Designing a nanobody against a bacterial immunity protein

A surface that mixes exposed aromatic rings with charged side chains poses a double problem: a binder must cover the nonpolar parts without stranding polar groups away from water. The target here, immunity protein 27 of a bacterial polymorphic toxin system, offers such a site, assembled from helices, strands and loops. Every structure and effect described is a prediction, and none rests on a binding measurement.

The target sequence: MKLKSEETKLIGNWIFDNEKIITDPVSERINYLIKNYLIKIKTDESGWDILYQDIEDKRYWELIFSQSNLQGGGPPSLLSIDETIAKKKYNILNK

The starting nanobody: QVQLVESGGGLVQAGGSLRLSCAASGITSSDYWLAWYRQDPGKQRALVARISSGGSSRYDDSVKGRFTISRDNAKNTVHLQMNSLKPEDTAVYYCNALEVETLEMYWGQGTQVTVSS

In silico complex, binder last:
């Protein structure tokens, strides 16, 4: 299931089911995209955020876990990110 | 199969310290994050601290300066040093692992921490 041109964010969630945490459908789609469609580029200096690129439209996407009081502490989110910002944040040189 | 086994919980007076340990086995990925969550009675689990495979750590604001997360990648263990404990730190503490490449999460069975006045 490819990313549509109008999509800019996928916000995953954790569902609490009888003391267990399970993933919601958006988190499952994020997992599918990072495994089968998006190209992993680089992890940021913090070790928490990961940059991907869509091979068809060349948009950059970052996987983050920022839905809690702690950065990197919540369910996954996949957010489109401007190329110039991505290259600076992820320290991408000569590309 | 992944197993996480917590230890080190118990009863302690306010102002005291505890060190939680968690041994992880069966993780085949080279890139996984380790964390401690806690669950207050009647509430959902909340992140306390998380440590990346590279050793970067993040903390909930309520525990910054008092708790320290650390990991030993050779032993596949994660620790939570809890200092200056307060009664509101009373909870069941859960060890968690997240495989970054798959987003698979694994949980321990939890260890009780009780902080008395």
């Amino acid at each position: 299931m490819k990313l549509k041109s109008e999509e800019t964010k996928l916000i995953g969630n954790w569902i609490f089911d009888n003391e267990k945490i399970i993933t919601d459908p958006v988190s499952e789609r994020i997992n599918y995209l990072i495994k089968n469609y998006l190209i992993k580029i680089k992890t940021d200096e913090s070790g928490w955020d990961i940059l991907y690129q869509d091979i068809e439209d060349k948009r950059y996407w970052e996987l983050i876990f920022s839905q809690s009081n702690l950065q990197g502490g919540g369910p996954p989110s996949l957010l489109s990110i401007d190329e110039t910002i991505a290259k600076k944040k992820y320290n991408i040189l000569n590309k | 199969q992944v197993q996480l086994v917590e230890s080190g919980g118990g009863l302690v007076q306010a102002g005291g310290s505890l060190r939680l340990s968690c041994a992880a086995s069966g993780i085949t990925s080279s890139d996984y994050w380790l964390a401690w969550y806690r669950q207050d009675p009647g509430k959902q689990r909340a992140l306390v601290a998380r440590i990346s495979s590279g050793g970067s750590s993040r903390y909930d604001d309520s525990v910054k300066g008092r708790f320290t997360i650390s990991r030993d990648n050779a032993k596949n263990t994660v620790h939570l040093q809890m200092n200056s404990l307060k009664p509101e730190d009373t909870a069941v503490y859960y060890c968690n692992a997240l495989e970054v490449e798959t987003l698979e999460m694994y949980w321990g069975q939890g260890t009780q921490v009780t902080v008395s006045s």

Numbering runs sequentially along each chain, without an antibody scheme. Replacements are always in the binder, and target residues are identified as such. Each step modifies the template, the best design so far.

We begin with Trp33→Val, Ser56→Asp and Leu103→Asn. In CDR1, Trp33 rests on target Trp48 and Phe65; in CDR2, Ser56 hydrogen-bonds to the target's Ser46 backbone; in CDR3, Leu103 lies against target Asn31, Ile34, Phe65 and Pro76. The variant is expected to be a much weaker binder. It has no reliable pose, plausibly because nonpolar cover is lost at both 33 and 103.

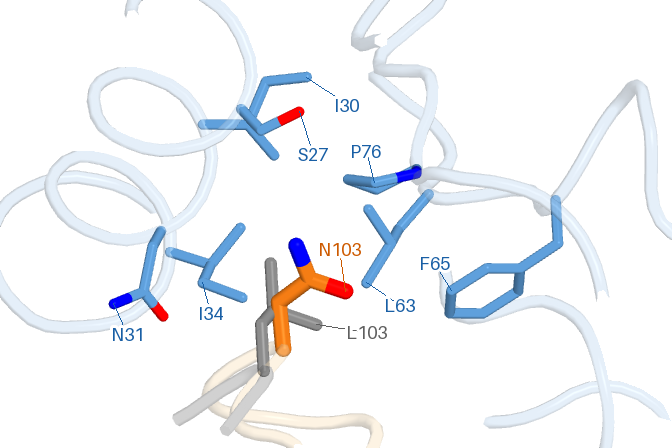
Leu103→Asn near target Asn31, Ile34, Phe65 and Pro76, with the old side chain gray, the new one orange and the target blue. In every panel, a dashed line is a polar contact in that particular model; only those that persist from model to model count as bonds in the text.

Next come Ser52→Leu and Arg58→Gly, both at CDR2 residues touching target Trp48, and Glu101→Asp, where CDR3 grazes the target helix around Ile34. A weaker binder is predicted. The model cannot place it with confidence, so the cause stays open.

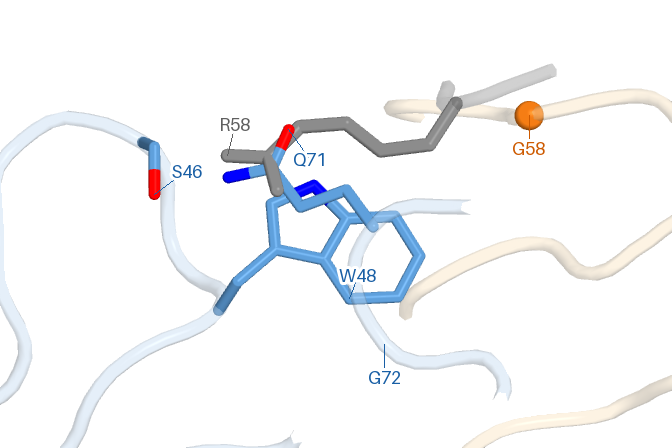
Arg58→Gly beside target Ser46, Trp48 and Gly72.

Arg50→Tyr changes another CDR2 neighbor of target Trp48, while Glu101→Thr and Leu103→His alter the side facing the helix. This design, too, is expected to be weaker. No dependable pose emerges; polar histidine may suit leucine's largely nonpolar site poorly.

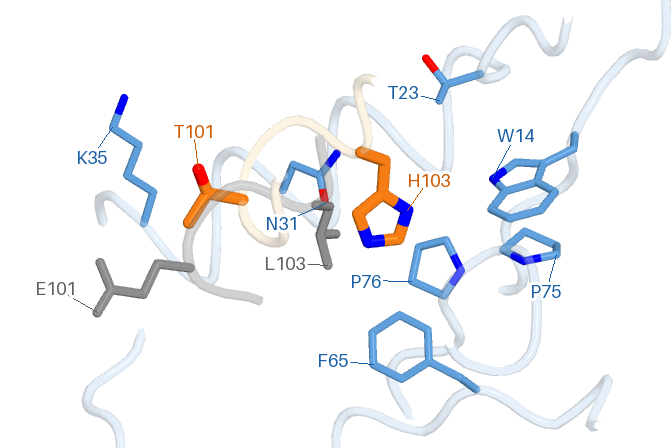
Leu103→His and Glu101→Thr near target Asn31, Lys35, Phe65 and Pro76.

The following step combines Ser52→Gln, beside target Trp48, with Tyr59→Asp, which has no steady partner, and Val100→Asp, which brushes target Ile34 and Ile50. Predicted binding is much weaker. With the pose uncertain, we can only suspect crowding at 52 or the cost of a charge near isoleucines.

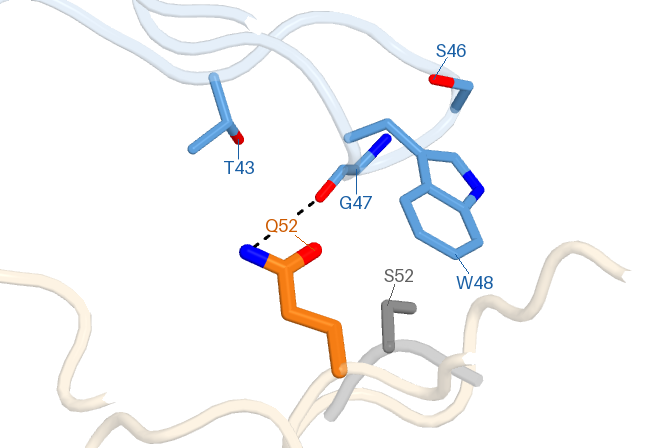
Ser52→Gln beside target Ser46, Gly47 and Trp48.

Now consider Trp33→Phe, Gly54→Lys and Arg58→Tyr. Trp33 and Arg58 both meet target Trp48, Trp33 also meets Phe65, and Gly54 in CDR2 holds nothing steadily. The result is expected to be a much stronger binder and becomes the template. Phe33 keeps both aromatic partners, while Tyr58 only skims Trp48. Lys54 lies along the target loop from Thr43 to Gly47, hydrogen-bonding to the Thr43 and Asp44 backbone, and Ser52 gains a bond to the target's Ser46 backbone. Lysine plausibly complements this acidic loop, though the credit cannot be divided.

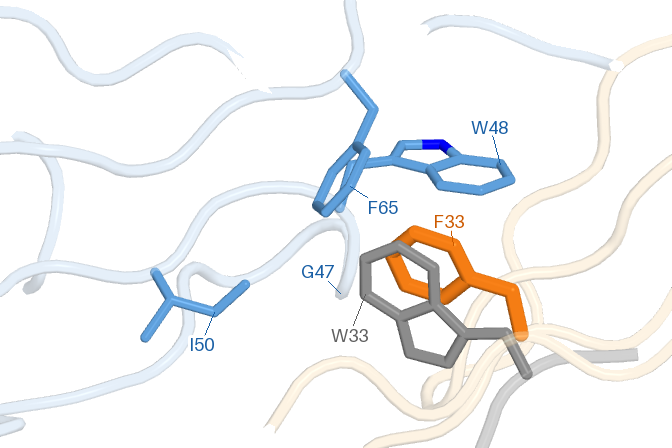
Trp33→Phe against target Trp48, Ile50 and Phe65.

Phe33→Trp and Lys54→Asp revisit those aromatic and loop contacts, joined by Ser57→Thr at the fringe of target Trp48. We expect a much weaker binder. Its placement is unresolved, but Asp54 could be repelled by target Asp44 and Glu45.

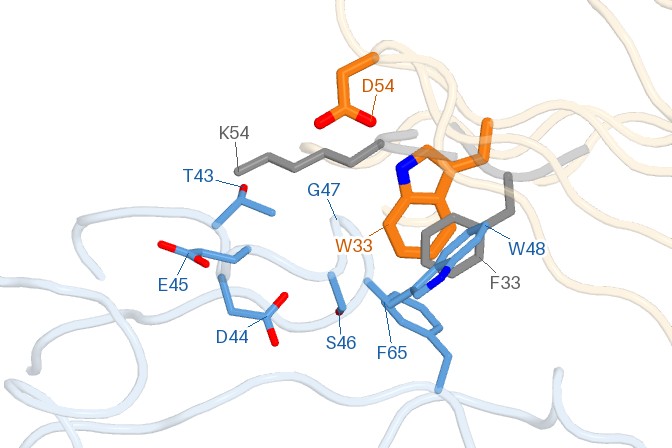
Lys54→Asp and Phe33→Trp near target Asp44, Glu45, Trp48 and Phe65.

Another step makes Phe33→Gly, Ser53→Lys and Leu98→Val. Phe33 and CDR3's Leu98 share target Phe65, Leu98 also reaches Trp14, and Ser53 lightly touches target Gly47. Again the prediction is much weaker binding, with no trustworthy pose. Shrinking both nonpolar side chains probably leaves the aromatic patch uncovered.

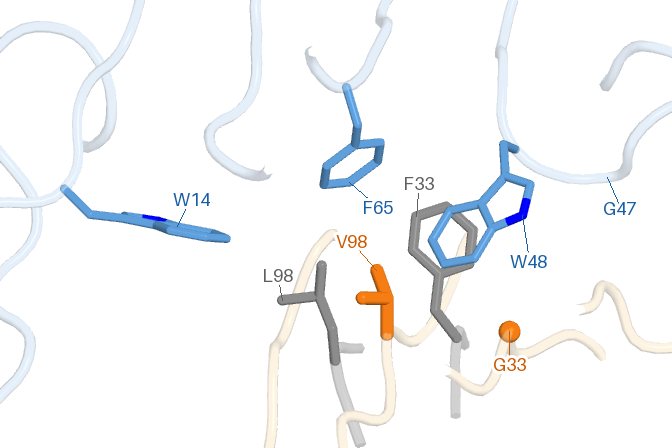
Phe33→Gly and Leu98→Val near target Trp14, Trp48 and Phe65.

Asp31→Glu lengthens a CDR1 residue that forms a salt bridge with target Lys40 and a hydrogen bond with Thr43; Thr102→Leu changes one barely reaching target Asn31. Expected strength is about the same, and the template stays. Glu31 preserves both polar links and adds packing on target Thr43 and Ile50, while Leu102 remains peripheral. Either acid apparently serves at 31.

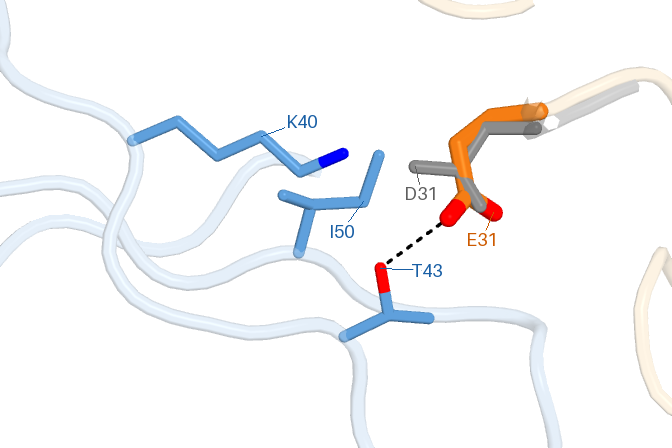
Asp31→Glu beside target Lys40, Thr43 and Ile50.

Tyr58→Gly removes a ring that skims target Trp48, and Glu101→Asp shortens an acid loosely touching the target's helix and Lys40. This pair is expected to give a stronger binder, and both are carried forward. Gly58 makes no steady contact, but Asp101 forms a salt bridge with Lys40, a likely source of the gain. Gly58 and Asp101 also accompanied Leu52 earlier, which casts suspicion on that leucine, although the template differed.

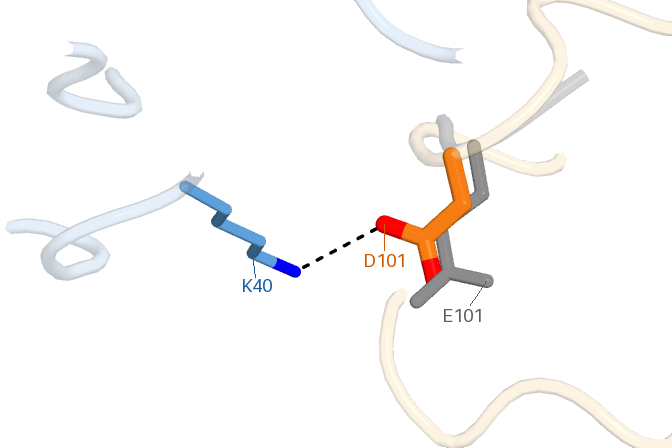
Glu101→Asp beside target Lys40.

With Phe33→Glu and Val100→Leu, we alter the residue covering target Trp48 and Phe65 and the one resting on target Ile50. A much weaker binder is expected. Glu33 keeps Trp48 but loses Phe65, which Leu100 now reaches alongside Ile50. That extra contact probably cannot repay placing a carboxylate against an aromatic patch.

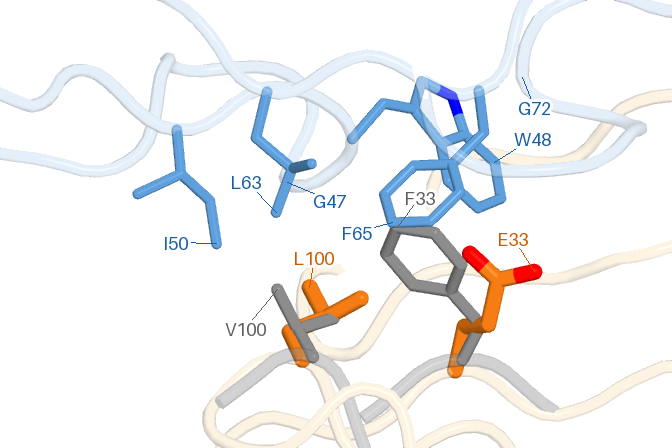
Val100→Leu and Phe33→Glu near target Trp48, Ile50 and Phe65.

Arg50→Val acts where arginine lies on target Trp48 and Gly72, and Thr102→Gln at the edge of the target helix. The prediction is essentially unchanged, so neither is adopted. Val50 retains both partners and Gln102 stays marginal, suggesting that position 50 needs no positive charge.

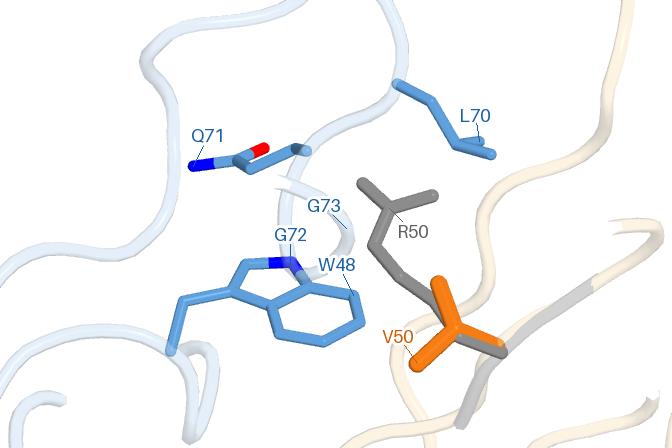
Arg50→Val near target Trp48, Leu70 and Gly72.

Phe33→Tyr, Arg50→Tyr and Ser52→Lys all enlarge or reshape neighbors of target Trp48; Ser52 also bonds to the target's Ser46 backbone. Together they are expected to make a much weaker binder. No convincing pose is found, and crowding around the tryptophan is one possible cause.

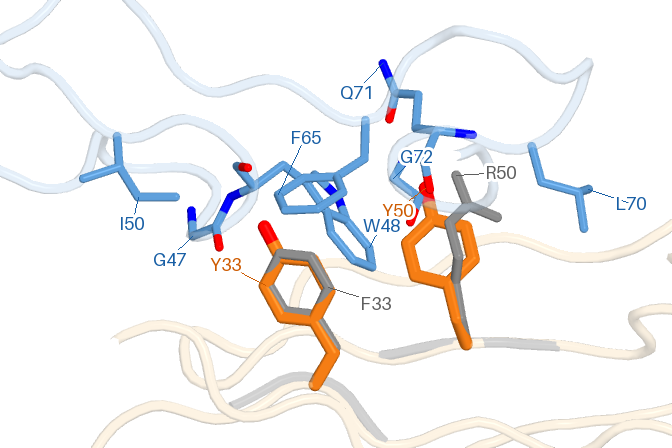
Arg50→Tyr and Phe33→Tyr, overlaid on the template's pose, near target Trp48, Phe65 and Gly72.

Lys54→Glu and Ser56→Arg replace residues bonded to the target backbone at Asp44 and Ser46, respectively, while Thr102→Asp changes a slight helix contact. Binding is predicted to be weaker. Both backbone bonds disappear, though Glu54 and Arg56 still touch the loop, and Asp102 gains a backbone-mediated bond to target Asn31. An acid at 54 again seems ill matched to the acidic loop.

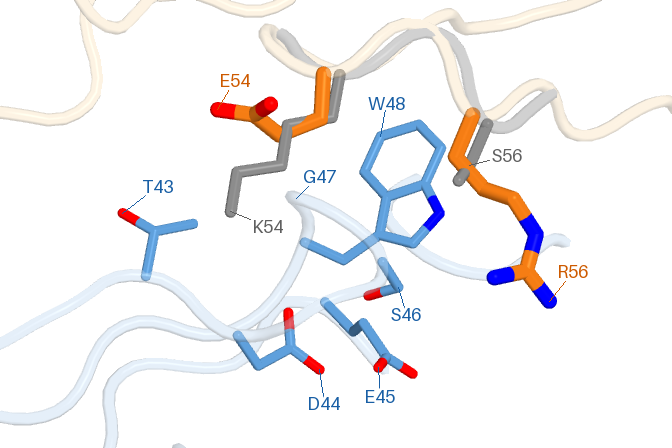
Lys54→Glu and Ser56→Arg along target Asp44, Glu45, Ser46 and Trp48.

Take next Asp31→Tyr, Ser52→Ala and Tyr59→Gln. Asp31 pairs with target Lys40, Ser52 bonds to target Ser46, and Tyr59 has no regular partner. The expected binder is weaker. Tyr31 packs on target Thr43, Gly47 and Ile50 and bonds to the Gly47 backbone, but the salt bridge is gone, as is the bond from 52. Those losses likely outweigh the new contacts.

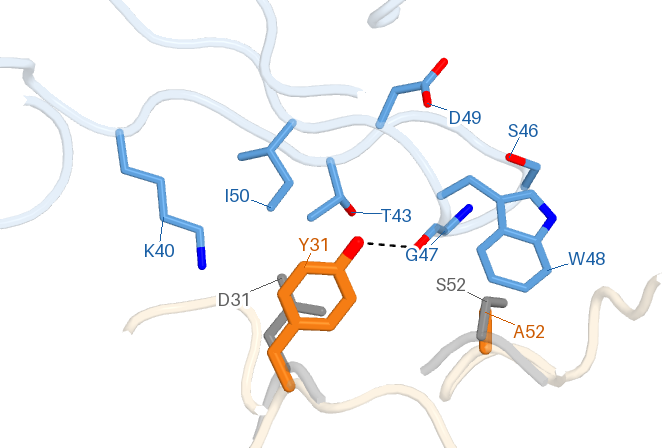
Asp31→Tyr and Ser52→Ala near target Lys40, Thr43, Ser46 and Gly47.

Ser56→Asp is now made alone, at a serine that bonds to the target's Ser46 backbone and touches Trp48. It is expected to bind about equally well and is not kept. Asp56 hydrogen-bonds to Trp48 instead, apparently an even trade. This suggests that positions 33 and 103 mattered more in the opening step.

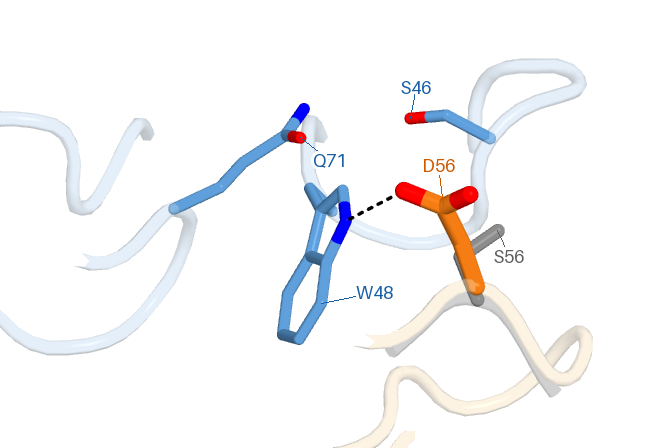
Ser56→Asp beside target Ser46 and Trp48.

Asp101→Glu lengthens a partner of target Lys40, and Leu103→Tyr enlarges the residue lying on target Ile34, Phe65 and Pro76. The pair is expected to yield a weaker binder. Glu101 exchanges its salt bridge for a hydrogen bond to target Tyr52, while Tyr103 leaves Ile34 and Phe65 for target Trp14, Thr23 and Ser27. The framework gains contacts with target Asn18, but Leu98 and Val100 lose theirs with Phe65 and Ile50, suggesting that the binder shifts off its nonpolar footing.

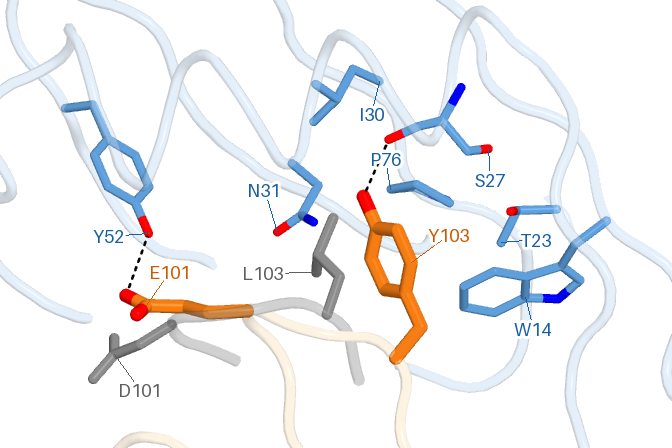
Leu103→Tyr and Asp101→Glu near target Trp14, Ser27, Tyr52 and Pro76.

Arg50→Pro is a single replacement at the residue touching target Trp48 and Gly72. It is expected to be a stronger binder and becomes the template. Pro50 keeps those partners and adds target Leu70 and Gly73, though Ser56 loses its Trp48 contact. Since valine brought no clear gain, the benefit probably comes from proline's shape or rigidity more than from removing the charge.

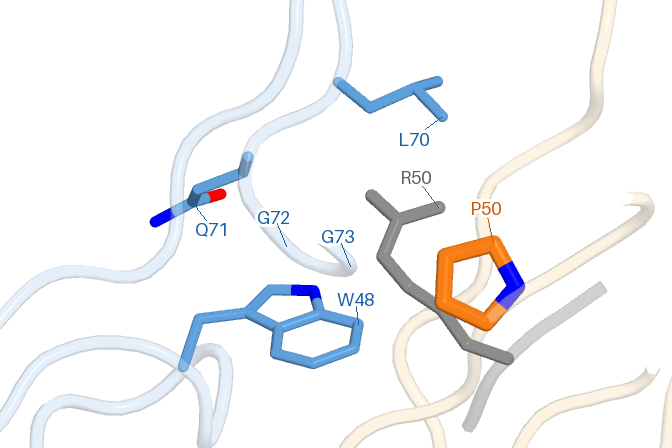
Arg50→Pro against target Trp48, Leu70, Gly72 and Gly73.

The best design overall thus carries Trp33→Phe, Arg50→Pro, Gly54→Lys, Arg58→Gly and Glu101→Asp. It has a confidently modelled interface and is expected to be a much stronger binder than the start.

The final sequence: QVQLVESGGGLVQAGGSLRLSCAASGITSSDYFLAWYRQDPGKQRALVAPISSKGSSGYDDSVKGRFTISRDNAKNTVHLQMNSLKPEDTAVYYCNALEVDTLEMYWGQGTQVTVSS

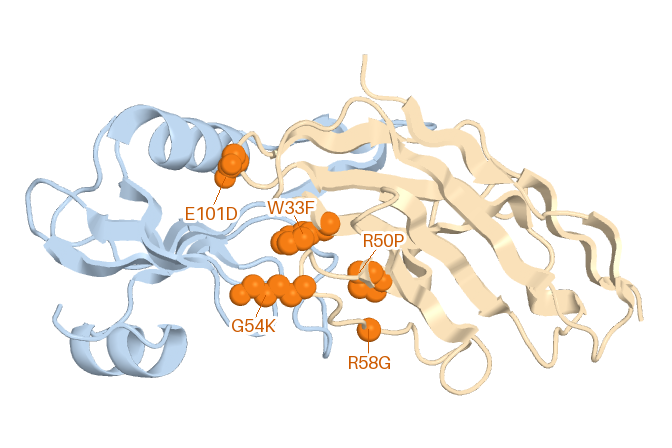
The final complex, with the target pale blue, the binder pale orange and side chains that differ from the start as orange spheres.

The predictions favor nonpolar cover for target Trp48 and Phe65, supplied by binder Phe33, Pro50, Leu98 and Leu103, with Val100 on target Ile50. Around that core they favor acids at binder positions 31 and 101 for target Lys40, and Lys54 with a small hydrogen-bonding Ser52 for the acidic loop. Binder positions 56, 58 and 102 appear more forgiving. They disfavor an acid at 54, bulk at 52, tyrosine at 50, a tiny or charged residue at 33, and polar or larger side chains at 103, though each of these warnings comes from replacements made in combination.